Designing a minibinder against a sigma-70 region 2 domain-containing protein

The target was an RNA polymerase sigma-70 region 2 domain-containing protein from Bacillaceae.

Target sequence: MKINKQQLYDIITAKDQSAFELFYDQYEVFLYQTVRCQVSTTEEAERILEDTLKSLWNDPSLLNTFKESRLSLLLAKIIYSILFNPLEKMS

Starting binder sequence: MSEEERRRFEAFLLEILDIFARNEASPAFIRAVRIFIDYFREAGNEAALAKAREVLEILERRRRRQ

A model of the two together, with the target as the first chain:
Amino acid sequence: MKINKQQLYDIITAKDQSAFELFYDQYEVFLYQTVRCQVSTTEEAERILEDTLKSLWNDPSLLNTFKESRLSLLLAKIIYSILFNPLEKMS
Amino acid sequence: MSEEERRRFEAFLLEILDIFARNEASPAFIRAVRIFIDYFREAGNEAALAKAREVLEILERRRRRQ
């Protein structure tokens, strides 16, 4: 089952760790490869991915940073912002 | 988002597509490519749309032969 943006927001807001793990299982390969293509080492890619996931877990309003409802694309935009503009002033 | 930032983001997505085309055809990659197709169609980026459709066909063909 594909988790959408609203479901992920609700999962994080409720601190539903089991459902968040399901989100991670569905998106981990996509998220990892998105970061990995921009950095030179697996260790760096894993750290950036971990930091991104921690930021989402701590602040679900990050899902509203961009006007995008499609979760894969929204996550790509968030990762792009982290890699090239960590202060979130692009939009 | 400025037009220049949008172009850089779209270039970022194209790099992701190139990597997906070189990898095994996982369901996660195929789902992501289908979303990229919708995005490029809405953005009116015909060149990127054509590229994303090509990558989708490569991945789906590769999956069927697995």

All structures and binding changes described here were predicted by a computational model, and none was observed experimentally.

The first candidate carried F9D/I16V, both in the binder's first helix, and the model indicated poorer binding than for the starting design. Neither design could be placed reliably on the target, so no contact accounted for the difference. One change replaced an aromatic ring with a charge and the other shortened a hydrophobic side chain, but their effects could not be separated.

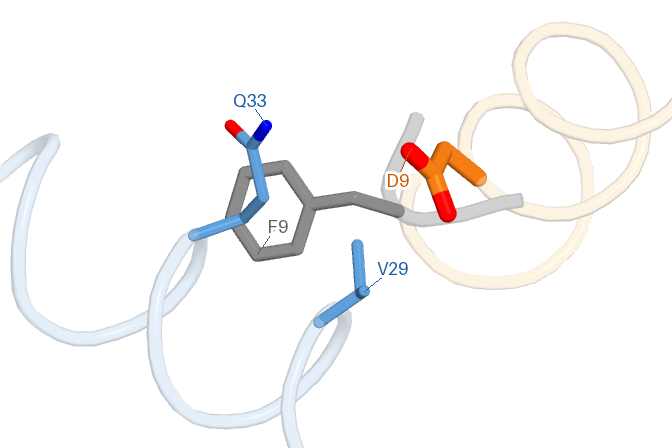
F9D near target V29 and Q33, with the old binder laid onto the new pose, the old side chain in gray, the new one in orange and target residues in blue. These views use one predicted model apiece and draw its polar contacts as dashes; only those that persist from model to model count as bonds in the text.

Predicted affinity following F12L, also in the first helix, turned out lower. Leucine kept the position hydrophobic while giving up the broad face of the ring. The binding mode remained uncertain, leaving the loss without a structural explanation.

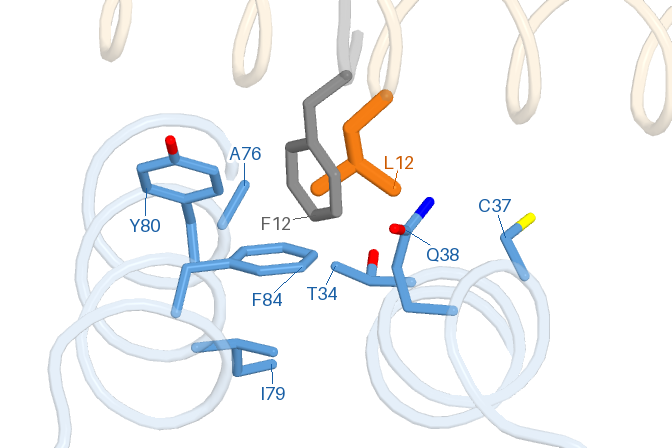
F12L among target residues including T34, Q38, A76, Y80 and F84.

When F9V was compared with the starting design, the computed advantage lay with the starting design. Again there was no dependable pose. Valine is smaller than phenylalanine and less suited to a helix, and either property might have contributed.

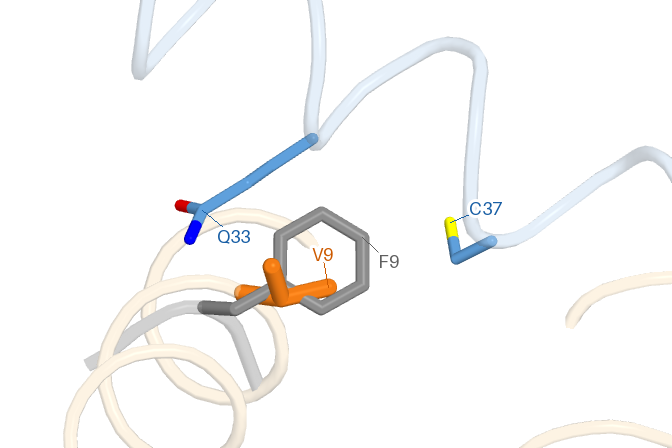
F9V near target Q33 and C37, with the old binder superimposed on the new pose.

The R8E variant, modelled with the target, appeared to be a weaker binder. The change reversed a charge on the first helix, but with the placement unresolved before and after, no target partner could be assigned to either side chain.

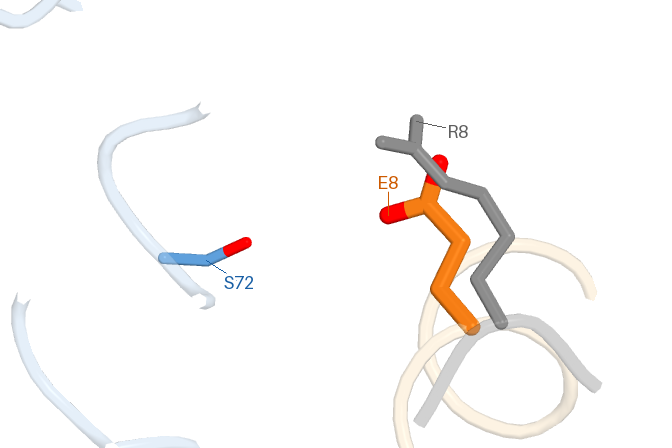
R8E near target S72, with the old binder overlaid on the new pose.

With F9I, the binder was expected to hold the target less tightly, and its position was still undefined. Isoleucine is larger than valine, yet it too fell short of phenylalanine, suggesting that hydrophobicity alone was not enough at binder position 9.

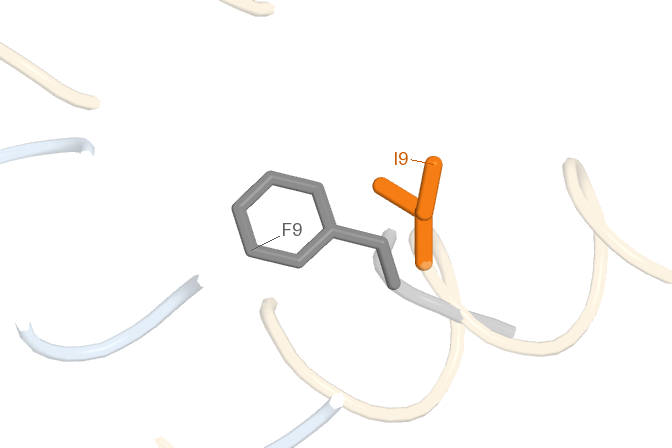
F9I with the old binder laid onto the new pose and no target residue near enough to draw.

With A28S in place in the second helix, predicted binding rose sharply, and the binder took up a well-defined position on the target. The new serine only grazed target Q26, V29 and F30, too lightly to explain so large a gain. A hydroxyl near the beginning of a helix can hydrogen-bond to nearby backbone, which may have favored one arrangement of the two proteins. This became the best design so far, and A28S was carried forward.

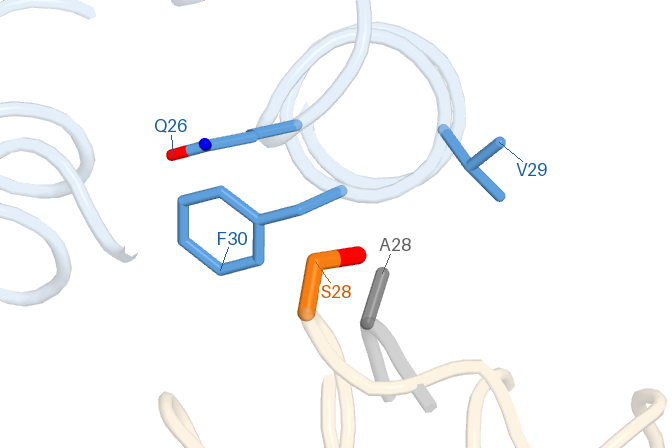
A28S beside target Q26, V29 and F30.

For F20Y/E42H, which altered one residue in each of the first two helices, the model indicated severely impaired binding. Binder F20 had rested against target F30, and binder E42 had formed a salt bridge with target R70; the variant had no reliable pose. The added hydroxyl may have been unwelcome in a nonpolar contact, and histidine could not supply a negative charge for the arginine. Either change, or both, could have caused the loss.

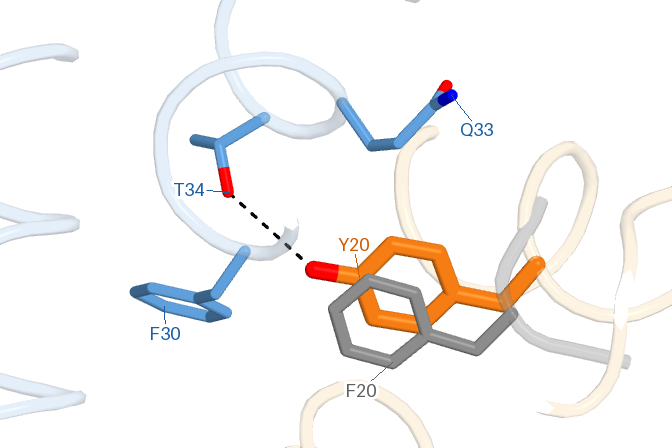
F20Y beside target F30, Q33 and T34.

Computed affinity after F9Y/E42W was much lower than that of the A28S design. There, binder F9 lay against target L73, A76, K77 and Y80, a largely nonpolar surface where a buried hydroxyl might lack a partner. Tryptophan at binder position 42 also removed the charge that had paired with target R70. The defined binding mode disappeared, but the pairing of the changes prevented either from being blamed alone.

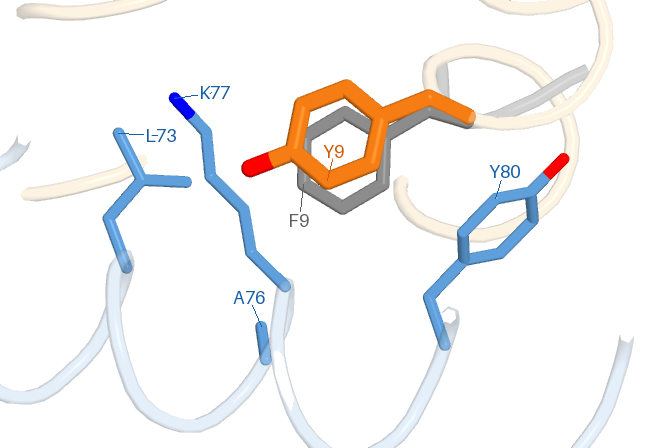
F9Y near target L73, A76, K77 and Y80, with the variant laid onto the earlier design's pose.

Between I35Q and the best design so far, the predicted advantage went to the variant by a wide margin. The isoleucine, in the second helix, had simply leaned on target R70. Glutamine kept that contact, extended it to target S72 and formed hydrogen bonds to the backbone of target S72 and L73. Its amide probably satisfied backbone groups near the start of a target helix, something a hydrocarbon side chain cannot do. I35Q was retained alongside A28S.

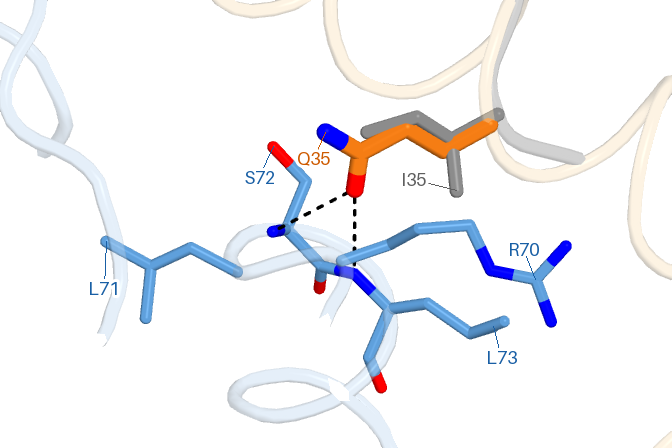
I35Q beside target R70, L71, S72 and L73.

Modelled in the complex, the I16A variant seemed about as good a binder as the A28S/I35Q design. Binder I16 had packed against target T34, whereas alanine merely brushed target C37. The isoleucine contact was apparently dispensable, or its loss was offset by alanine's preference for helices. The best design so far stayed as it was.

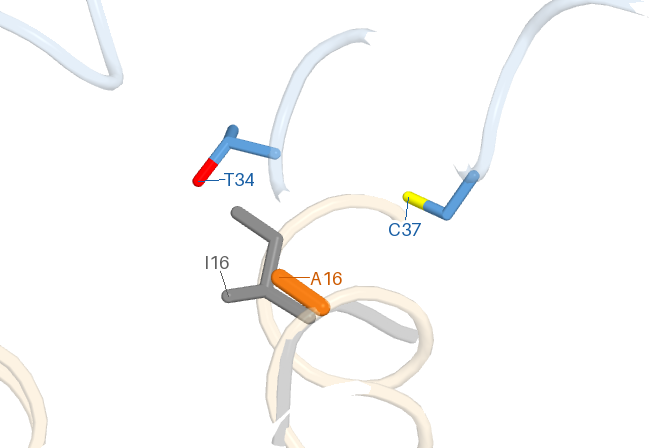
I16A near target T34 and C37.

With F12L, now made in the A28S/I35Q background, the binder was predicted to bind far less tightly. The ring of binder F12 had spanned two target helices, touching T34 and Q38 on one and A76 and Y80 on the other. With leucine, the binder could no longer be placed with confidence. The smaller side chain probably could not fill this space, a reading consistent with its loss in the starting design.

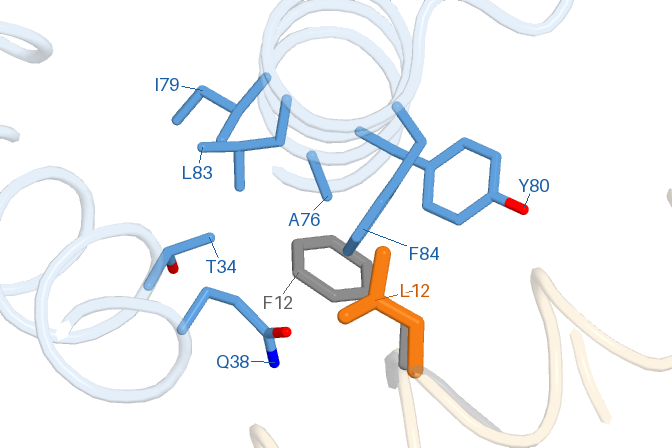
F12L near target T34, Q38, A76, Y80 and F84, with the variant superimposed on the earlier design's pose.

With E15D in the first helix, computed binding stayed roughly level. Both glutamate and the shorter aspartate formed a hydrogen bond to target Q38, so this contact appeared to tolerate a difference in reach. The change was not kept.

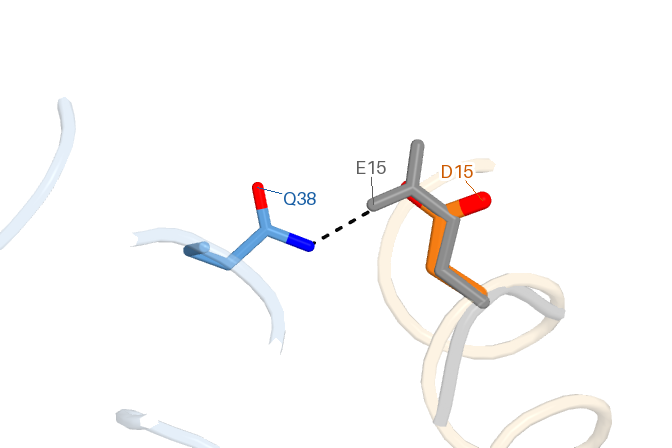
E15D beside target Q38.

The model's result for E15Q was essentially unaltered binding. The neutral amide preserved the hydrogen bond to target Q38. Taken with the aspartate variant, this suggested that binder position 15 did not need a negative charge, as would be expected opposite an uncharged partner. Glutamate remained in place.

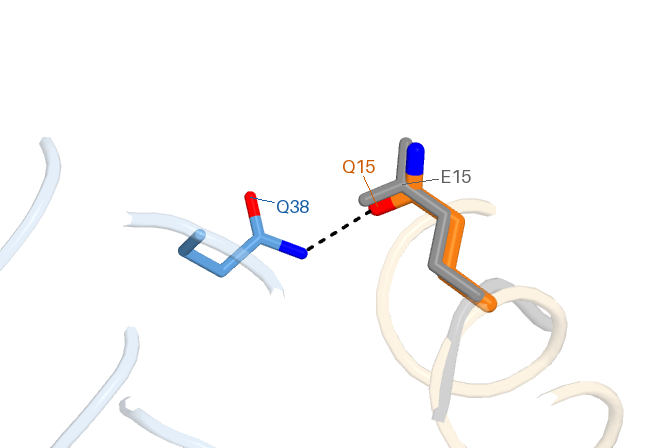
E15Q beside target Q38.

Predicted affinity following R8Q proved far lower. Binder R8 had made only glancing contact with target Y80, yet the glutamine variant had no settled pose, an effect the contacts did not explain. Since glutamate had also fared worse here, the positive charge or length of arginine may have mattered, perhaps through longer-range electrostatics or by stabilizing the binder's own helix.

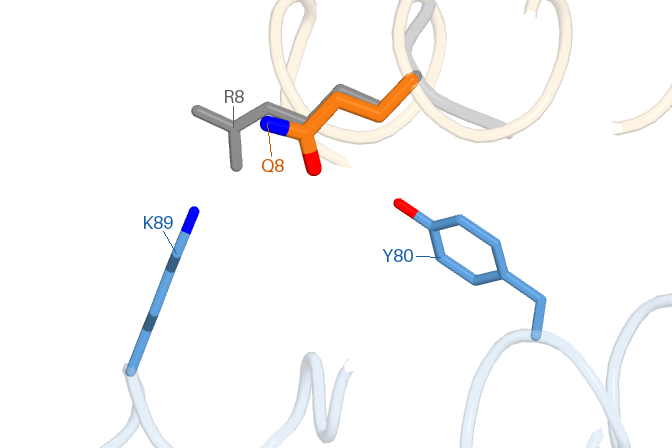
R8Q near target Y80 and K89, with the variant overlaid on the earlier design's pose.

Set against the best design so far, I16A/F29L had the advantage in predicted binding. Alanine again exchanged packing on target T34 for a light touch on C37. In the second helix, binder F29 had contacted target V29, F30 and Q33, and leucine kept only the first two. Target Q33 instead packed with binder F20 and hydrogen-bonded to binder N23, while binder E5 gained a hydrogen bond to target N85.

Because I16A alone had been neutral, the gain probably came from F29L, although it may have depended on the alanine. Removing the ring plausibly made room for other binder residues to engage target Q33. Both changes were carried forward.

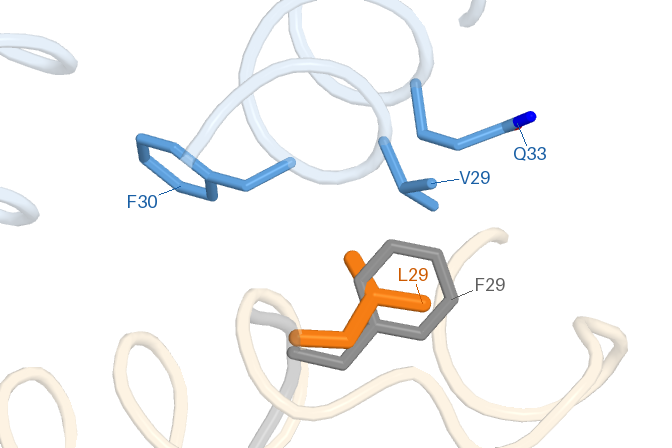
F29L beside target V29, F30 and Q33.

The M1A/F20V variant appeared in the model to be a much weaker binder. At the binder's N terminus, M1 had packed against target M90, which alanine scarcely reached. Binder F20 had lain against target F30 and Q33, whereas valine made no consistent contact. The hydrogen bond from binder E5 to target N85 was also lost, as was the packing of binder S26 and S28 on target V29 and Y27, respectively. Removing bulk at two separate sites seemed to loosen the wider interface, though the share due to each was unknown.

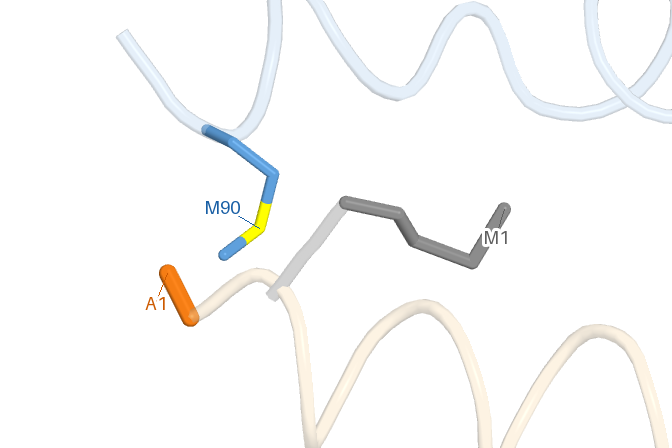
M1A near target M90, with the old binder laid onto the new pose.

With N23L, in the loop between the first two helices, the binder was expected to bind much as before. Leucine still packed against target Q33 but could not make asparagine's hydrogen bond to it. Binder I19 also lost its packing on target Q33, and binder S26 its packing on target V29. The added nonpolar surface may have compensated, or these contacts may have contributed little. The change was not adopted.

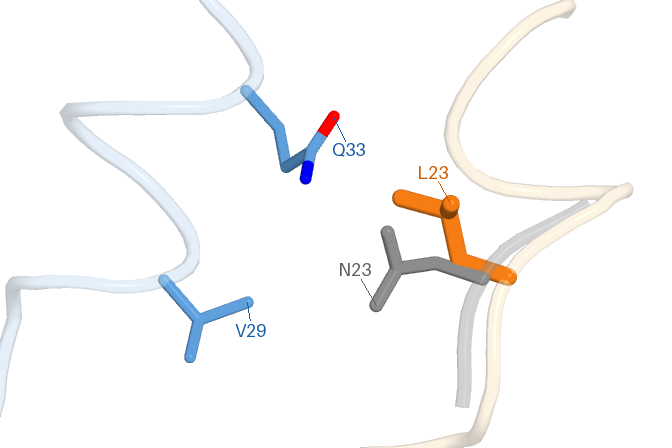
N23L near target V29 and Q33.

With A32G in the second helix, predicted binding held about steady. Alanine had sat against target F30, while glycine only skimmed F30 and S72. Binder L29 gained contact with target Q33, and binder E5 lost its hydrogen bond to target N85. Small adjustments appeared to absorb the loss of the methyl group without net benefit, and alanine was retained.

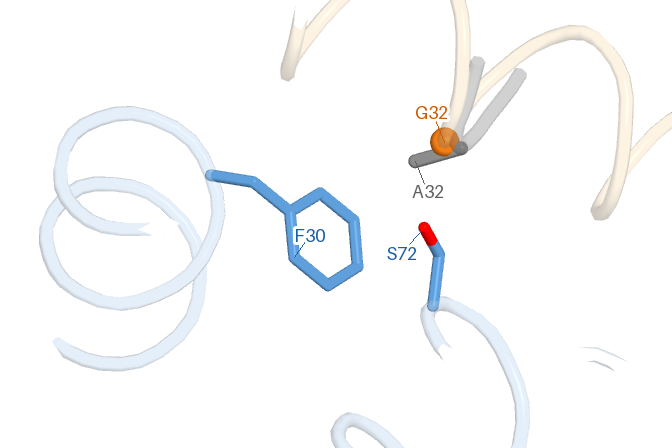
A32G near target F30 and S72.

The best design overall therefore carried I16A/A28S/F29L/I35Q. It was predicted to bind far better than the starting design, with a confidently modelled interface.

Final binder sequence: MSEEERRRFEAFLLEALDIFARNEASPSLIRAVRQFIDYFREAGNEAALAKAREVLEILERRRRRQ

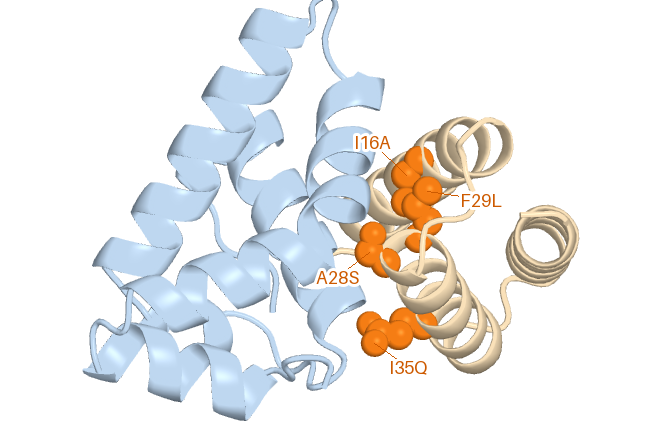
The whole final complex, with the target in pale blue, the binder in pale orange and the side chains of I16A/A28S/F29L/I35Q as orange spheres.

Overall, the predictions favored a binder that laid aromatic side chains from two helices across the target's helical surface. Binder F9 covered target L73, A76, K77 and Y80, and binder F12 sat among target T34, Q38, A76, Y80 and F84. Binder F20 lay on target F30 and Q33. Binder F36 and Y39, neither of which was varied, extended the packing around target L73. At binder position 29, beside target V29 and F30, leucine was preferred to a ring, at least with alanine at position 16.

Around this core, the largest predicted gains came from neutral polar residues able to reach the target's backbone. Binder Q35 hydrogen-bonded to the main chain of target S72 and L73, and in the final complex binder S28 did so to that of target F30. The predictions also favored keeping binder R8, despite its slight contact, and possibly the acidic E42 opposite target R70, although that residue was never changed alone.

Binder position 15 accepted each hydrogen-bonding partner tried for target Q38, and positions 16, 23 and 32 tolerated the substitutions made there. The changes to avoid, according to the predictions, were replacing the rings of binder F9 or F12 with smaller aliphatic groups and exchanging R8 for an acid or an amide. On the less certain evidence of paired changes, they also included introducing tyrosine at binder positions 9 or 20 and trimming binder F20 or M1.